# Editing a nanobody against carbon monoxide dehydrogenase

The starting design was a 116-residue nanobody modelled across loops and helices of carbon monoxide dehydrogenase from Pseudomonadota.

Target sequence: MYNFRYHKAETIENATSLIAQSDDPKILAGGHTLIPTLKQRLSQPSDIIDISSIDELKAITLGNGYITIGALCTHSQISNSPDIKKNLPGLSELANQIGDPQVRHKGTIGGSIANADPAADYPAAVLALEGEIMTSIKNHLAANFFVDMFETALVSDEIITGIRLKIPNSSTYKKFRNPASGYAMVGVFMARYDNDVKIAVTGASSSAYRMEDLEGLLNINFNNDIMADINIDTTNFNDDIHASAKYRGIILRVLLEEAILELR

Starting nanobody: QLQLVESGGGLVQAGGSLRLSCTASGSIFRMGWFRQGPGKEREFVAYIYIGTFTLYYADSVKGRFTISRDNAKNTLYLQMNSLKSEDTAVYYCAAEDDDFPDLFVWGKGTRVTVSS

Predicted complex (target, then binder):
């Protein structure tokens, strides 16, 4: 057992100050860090800074056409939230499809976003919902946040504090998962706003991405008829022993068609 | 508590090969290899989803490195071929924590030095 100083932070400002004062800090958040995976310190910590008691990290707040979700909100909390079910049904569906009940009670949106796993579900939602990743340093637009496998725009010791999402008129999440693992082979988040359609894909490539060309076409005519004219580019899709890039393209088309049908 | 032990590092000439091993003490669903070169940030190398055998490789190692798993031994391998001086790094094995999703547990690392 190594010696370290323990601090219980009651605000994000207090936590940030403690981090700056520590030689080798480790953030404790009920067994999770809100720090990017590649930036986690591997050495013996001089200080442990416990942020698990910061109330704003666990809150879901509705206002001004947005929902803000605290970084320590669990998948279970998100899937069961009345405000999320009503205003972001696609996100409630997404959170309910993560892992099993035990995983959903322990895993958090902030931990998943910080990890940036290529098969993670939330990046598609955050991209399609015009999301902002709120941190101890600044807000990041979702469009600029997911760089590559396990790589985000976060810097060292930057803590995710919340996710701010624009409320659409309707939303859905369609996922084709491997039965053995439960992870997405392909996931599609689709949202309709007054004059916009937003579509993001996860699991098919090294990171989640927007389908901007298809968004433009569906924004003119929201109907499955245009799918006959769409070529899904699979050049950068994952190709492994369980699913070829071509097979993932077929799955993506099916999920897109299901989402269009549901939201029309 | 999940523990990871790397081995197989060493000195090798450019163009050579080396195989790294990582033995896990507990249940593993996702694990992979990361590395940190001299004066550089830690970077992703290769990753495997155990149940699906879905494999991911960094562009810099595609075609040269192969990740594989021996389930009976609970061991992850990284076969490194056509080694370059740029591959000199401390190589870390990492796996998702059993109790805390998206939290990674890290090994102590094994050093690989590629000489010209």
């Amino acid at each position: 057992m190594y010696n370290f100083r323990y601090h219980k932070a009651e605000t994000i400002e207090n936590a940030t100050s403690l981090i700056a004062q520590s030689d080798d800090p480790k953030i404790l958040a009920g067994g999770h860090t809100l720090i990017p995976t590649l930036k986690q310190r591997l050495s013996q910590p001089s200080d442990i800074i416990d942020i698990s008691s910061i109330d704003e990290l666990k809150a879901i707040t509705l206002g001004n056409g947005y929902i803000t979700i605290g970084a320590l909100c669990t998948h279970s909390q998100i899937s069961n939230s009345p405000d999320i079910k009503k205003n972001l049904p696609g996100l409630s569906e997404l959170a309910n499809q993560i892992g099993d009940p035990q995983v959903r009670h322990k895993g958090t949106i902030g931990g998943s976003i910080a990890n940036a796993d290529p098969a993670a579900d939330y990046p598609a939602a955050v991209l399609a919902l015009e999301g902002e990743i709120m941190t101890s340093i600044k807000n990041h637009l979702a469009a600029n946040f997911f760089v590559d496998m396990f790589e985000t725009a976060l810097v060292s010791d930057e803590i995710i504090t919340g996710i701010r999402l624009k409320i659409p008129n309707s939303s859905t999440y369609k996922k084709f998962r491997n039965p053995a693992s439960g992870y997405a082979m392909v996931g599609v988040f689709m949202a309709r706003y007054d004059n916009d359609v937003k579509i993001a894909v996860t699991g098919a490539s090294s990171s989640a991405y927007r389908m901007e060309d298809l968004e433009g076409l569906l924004n003119i005519n929201f109907n499955n008829d245009i799918m006959a004219d769409i070529n899904i580019d699979t050049t950068n899709f994952n190709d492994d022993i369980h699913a070829s890039a071509k097979y993932r393209g077929i799955i993506l088309r099916v999920l897109l068609e299901e989402a269009i049908l549901e939201l029309r | 508590q999940l523990q990871l032990v790397e081995s197989g590092g060493g000195l090798v000439q450019a163009g050579g090969s080396l195989r790294l091993s990582c033995t896990a003490s507990g249940s593993i669903f996702r694990m992979g290899w990361f590395r940190q070169g001299p004066g550089k940030e830690r970077e992703f190398v290769a990753y495997i989803y155990i149940g699906t055998f879905t494999l991911y490789y960094a562009d810099s190692v595609k075609g040269r490195f192969t990740i594989s798993r021996d389930n009976a031994k609970n061991t992850l391998y990284l076969q490194m071929n056509s080694l370059k001086s740029e591959d000199t790094a401390v190589y870390y094995c990492a796996a998702e924590d059993d109790d805390f999703p998206d939290l990674f547990v890290w090994g102590k690392g094994t050093r690989v030095t590629v000489s010209s």

All structures and changes in binding were computed, not measured. Numbering is sequential along each chain, and target residues are always labelled as such.

R30 in the first binding loop (CDR1) and Y49 in CDR2 converged on target D117 and Y183. The CDR2 tip reached target N178 and H242, CDR3 ran past target K106 and N115, and framework aromatics surrounded target F150. Each mutant was compared with the reference, the best design up to that point.

## G51P

G51, in the CDR2 turn, only grazed target A180. Proline was predicted to bind worse and was dropped. The mutant could not be placed reliably, so contacts offered no explanation.

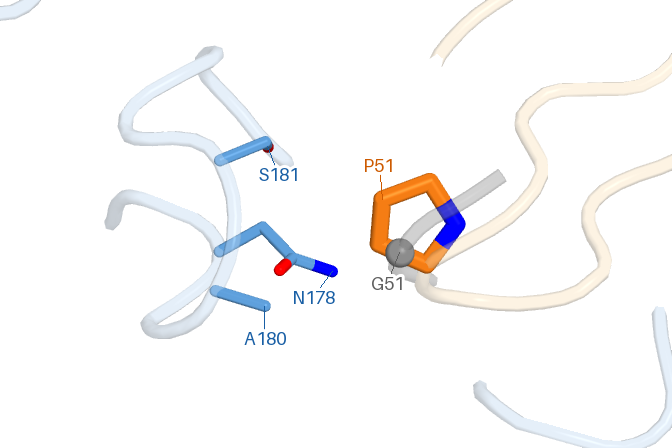
G51P near target N178, A180 and S181, with the old side chain gray, the new one orange and target residues blue. Only one of the repeated predictions is pictured each time, with dashes for its possible hydrogen bonds; the text follows the consensus of the predictions, so the two can differ.

## R30Y + F53N + D102L

R30 formed a salt bridge with target D117, F53 lay against target I241 and H242, and D102 in CDR3 hydrogen-bonded to target N115. The mutant came out far behind in the prediction. Its pose was uncertain, and losing any of those interactions could have contributed.

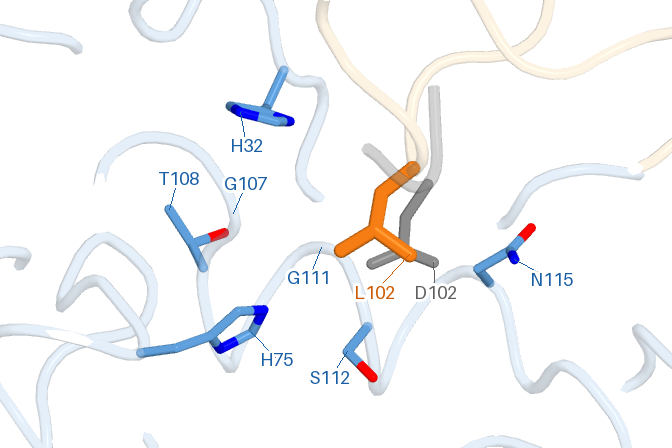
D102L overlaid on the earlier pose, near target G111, S112 and N115.

## R30A + D102G + F104G

These edits cut back R30, D102 and the F104 ring, which met target T37, N115 and F150. Predicted binding was far worse, with no dependable pose. Too much polar and nonpolar contact probably disappeared at once.

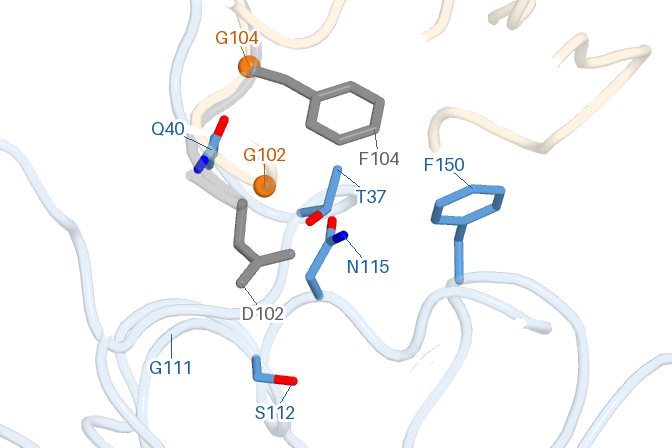
D102G and F104G overlaid on the earlier pose, near target T37, N115 and F150.

## T52Q + F100T + D102T

T52 touched target N178 and H242, F100 covered target G31, and D102 sat against target G111, S112 and N115. The combination was computed to be unfavorable. Without a trustworthy pose, the cost could not be assigned to either loop.

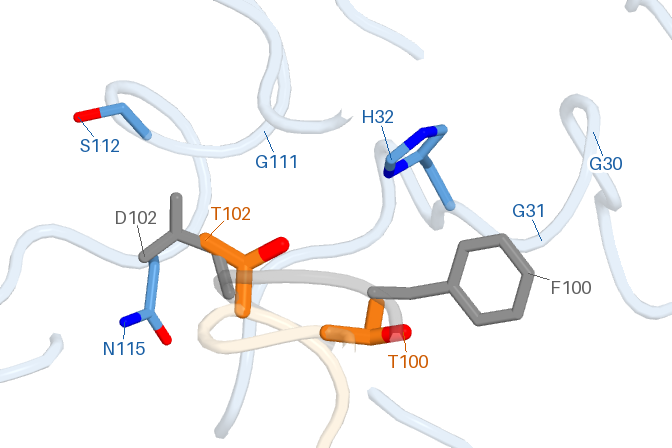
D102T and F100T near target G31, S112 and N115.

## Y49R + T52D + D99N

Y49 hydrogen-bonded to target D117 and A119, T52 rested against target N178 and H242, and D99 paired with target K106. This mutant came out ahead in the prediction and became the reference.

R49 formed a salt bridge with target D117, which also gained a hydrogen bond from Y47. D52 hydrogen-bonded to target N178 and S181 while keeping the backbone bond to target H242. These gains plausibly outweighed the lost D99 salt bridge, although no edit was isolated.

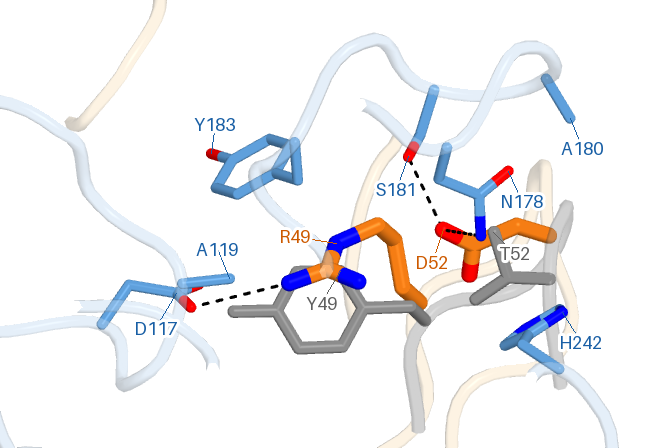
T52D and Y49R near target D117, N178, S181 and Y183.

## G51V + D52S + Y56F

G51 lay near target A180, D52 bonded to target N178 and S181, and Y56, just past CDR2, contacted target P118, M149 and F150. The edits were computed to be strongly unfavorable. No clear pose emerged; valine may have strained the turn, or serine fallen short of aspartate's partners.

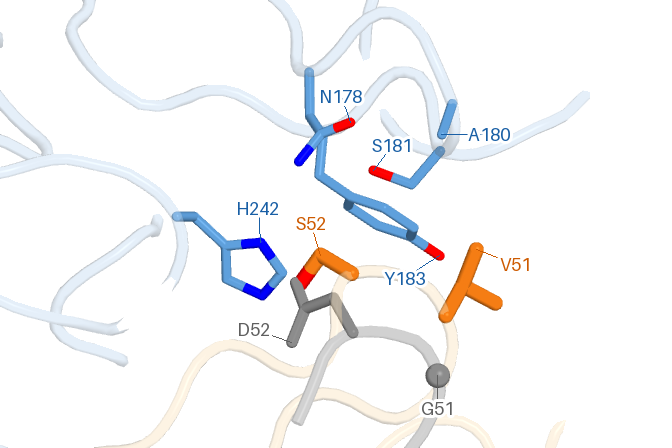
D52S and G51V near target N178, A180 and S181.

## R49Q

R49 paired with target D117 and leaned on target Y183. With glutamine, the nanobody was predicted to bind far worse. Although its placement was unresolved, this single edit suggested that a shorter, neutral side chain could not replace arginine beside the carboxylate.

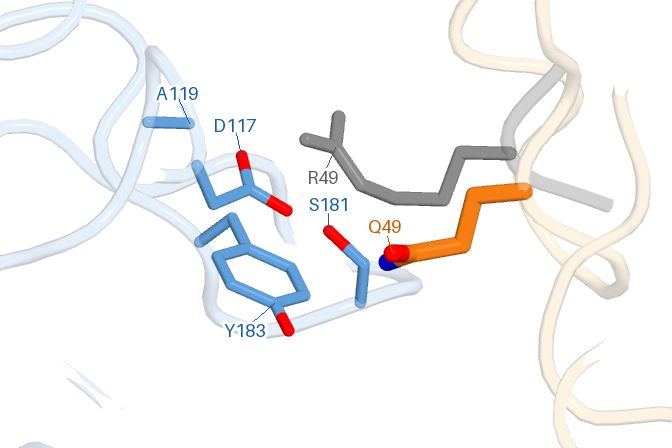
R49Q near target D117 and Y183.

## F29W + D52R + Y56A

F29 in CDR1 touched target Y183, D52 held target N178 and S181, and Y56 covered the nonpolar patch around target M149. The prediction put this mutant far behind, without a reliable pose. Crowding by the larger residues or loss of the tyrosine ring could have been responsible.

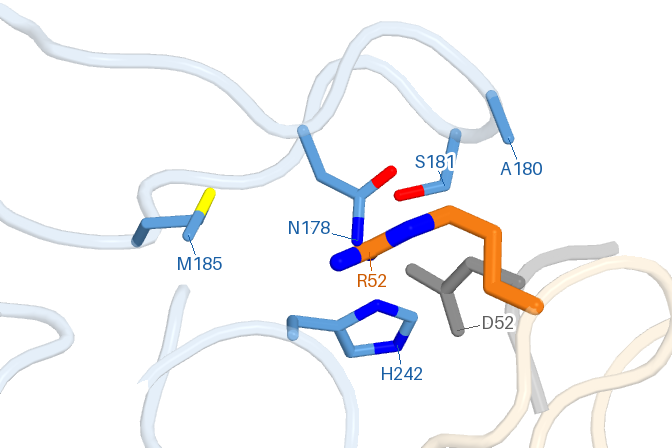
D52R overlaid on the earlier pose, near target N178, S181 and H242.

## Y47A + R49Y + D52F

Y47, at the base of CDR2, and R49 both engaged target D117, while D52 bonded to target N178 and S181. Computed binding was much worse. The pose was unsettled, but dismantling so much of this polar network was a likely cause.

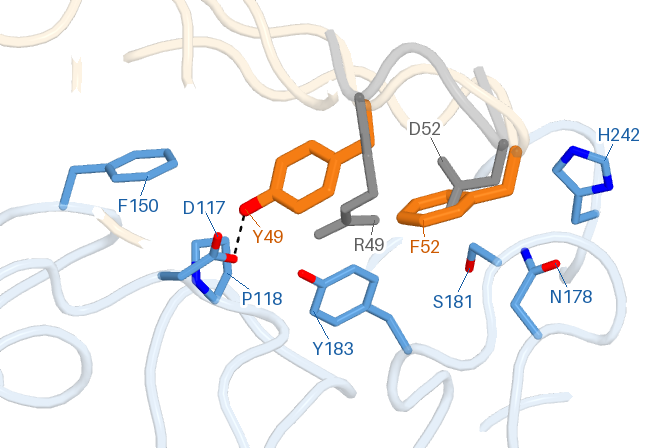
D52F and R49Y near target D117, N178 and S181.

## P101D

P101 in CDR3 rested on target K106 and G107. The mutant came out about level in the prediction and was not kept. D101 merely brushed target G111, while F100 gained contact with target V103, perhaps offsetting the lost packing.

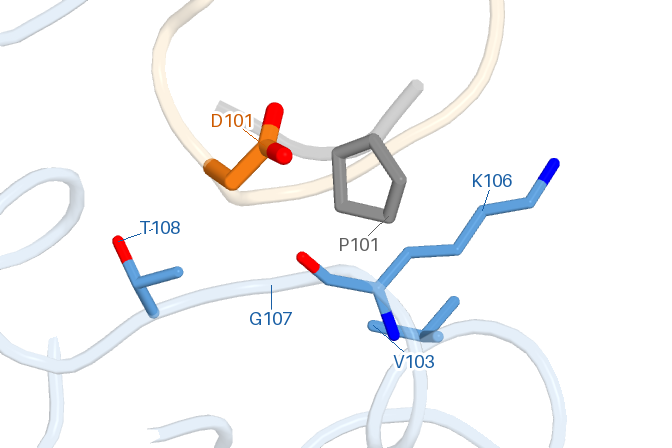
P101D near target V103, K106 and G107.

## G51P in the edited CDR2

G51 still only skimmed target A180, but now had R49 and D52 nearby. Proline was predicted to bind better and joined the reference. Both P51 and R49 contacted target S181, and D102 gained a hydrogen bond to target N115. Proline restricts the backbone, and since it had been unfavorable in the starting design, its value apparently depended on the intervening edits.

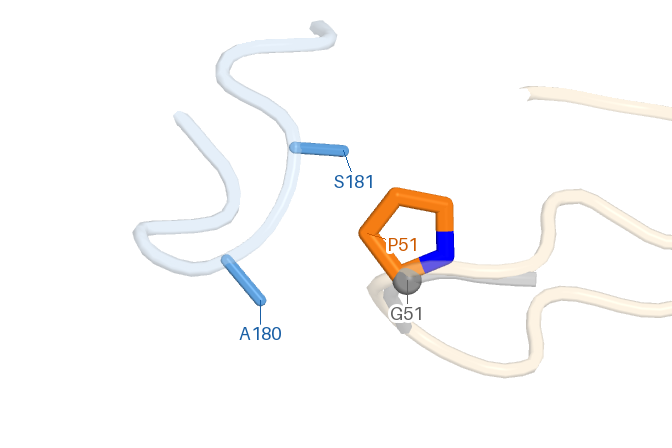
G51P near target A180 and S181.

## R49K

R49 formed its salt bridge with target D117 and lay against target S181 and Y183. Lysine was computed to be strongly unfavorable. K49 kept the bridge but lost contact with target S181, while target D117 lost its bonds to R30 and Y47 and had the binder's negative E96 close by. Charge alone seemed insufficient: arginine's broad, flat head probably organized the surrounding network.

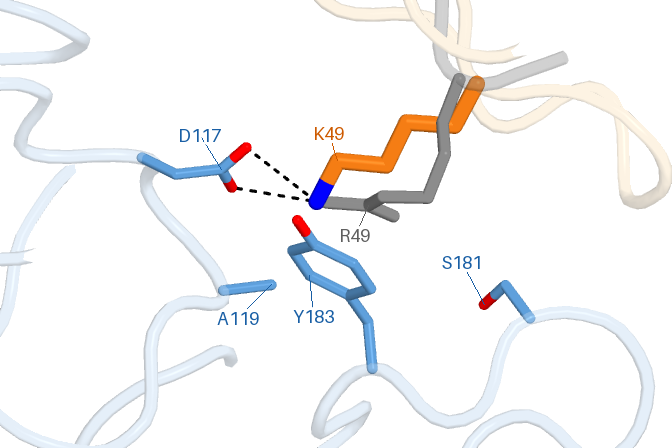
R49K near target D117, S181 and Y183.

## F104L

F104, late in CDR3, touched target T37 and N115, both in helices. Leucine came out behind in the prediction. It reached only target T37, and new contact between W106 and target Q40 apparently did not make up for the ring's wider span.

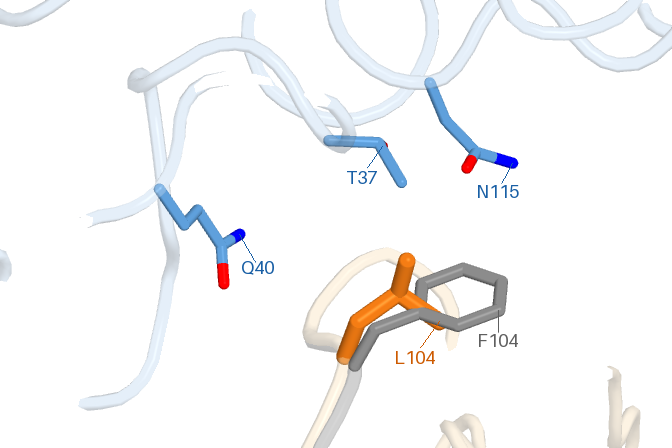
F104L near target T37, Q40 and N115.

## D98S

D98 in CDR3 had no persistent target contact. Serine was computed to be favorable and was carried forward. It found no partner either, though F29 gained contact with target S181. The contacts explained little, and the effect may have come through loop shape or charge.

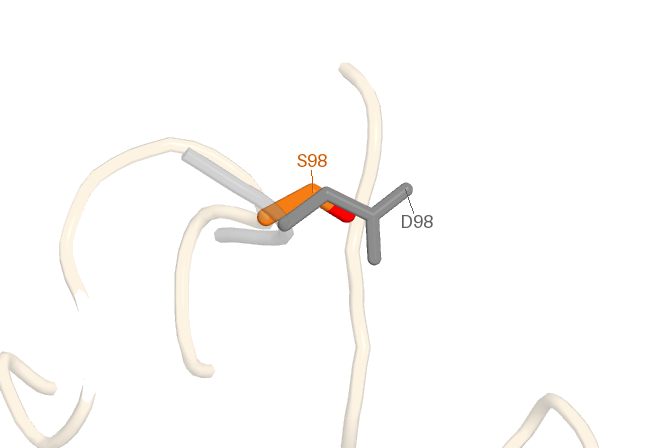
D98S, with no target residue close enough to draw.

## R30K

R30 paired with target D117 and hydrogen-bonded to target Y183. The lysine mutant was predicted to bind worse. K30 kept both interactions, but CDR3 lost backbone hydrogen bonds to target K106 and N115 and rearranged its packing, suggesting an indirect cost.

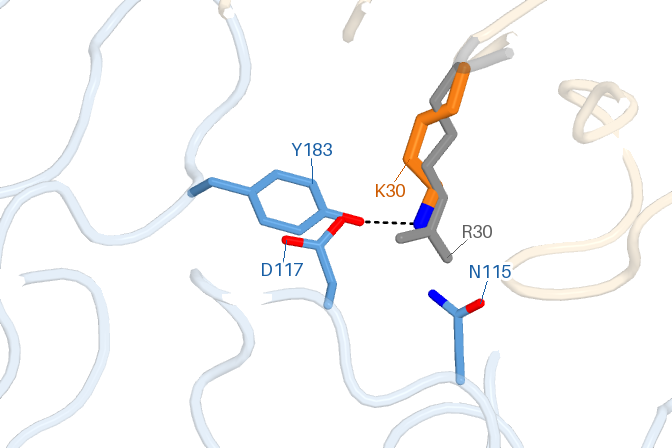
R30K near target N115, D117 and Y183.

## E96A + S98G + F100G

Within CDR3, E96 and S98 had no lasting target contacts, and F100 only grazed target G31. The mutant came out ahead in the prediction and became the reference.

The pose shifted. The G100 backbone hydrogen-bonded to target Y183, G98 brushed target V103, and A96 remained without a partner. N99 met target G99, framework E41 bonded to target S156, and F34 moved from target T37 and L38 to target F150. R30 lost its salt bridge. A smaller, more flexible loop may have allowed the new fit, but no single edit could be credited.

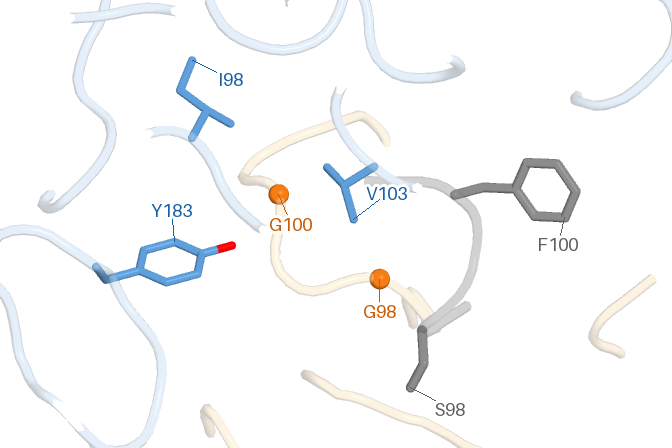
F100G and S98G near target I98, V103 and Y183, with the old binder overlaid on the new pose.

## Y49R + G51P + T52D + E96A + D98G + D99N + F100G

That last reference was the best design overall. It was predicted to bind far better than the start, with a confidently modelled interface.

Final nanobody: QLQLVESGGGLVQAGGSLRLSCTASGSIFRMGWFRQGPGKEREFVAYIRIPDFTLYYADSVKGRFTISRDNAKNTLYLQMNSLKSEDTAVYYCAAADGNGPDLFVWGKGTRVTVSS

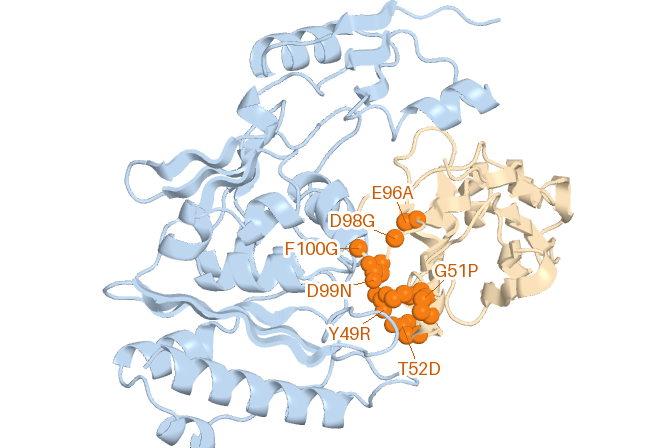
The final complex, with the target pale blue, the binder pale orange and side chains that differ from the start as orange spheres.

The predictions favored a polar CDR2 anchor. The clearest preference was for arginine at binder position 49, facing target D117 and Y183 with support from Y47. Aspartate at 52 suited target N178 and S181, though it was never tested alone, and proline at 51 helped only in the edited background.

Around that anchor, the models favored keeping arginine at 30 and phenylalanine at 104, while F34, F44, Y47 and Y56 gathered around target F150. CDR3 fared best with small, neutral residues at 96, 98 and 100 and backbone bonds to target Y183 and N115. D102 finally bonded to target H75; every mutant replacing it fell behind, always alongside other edits.

The predictions argued against stripping several interface side chains together, and against assuming that lysine can stand in for arginine at 30 or 49, even when the salt bridge survives.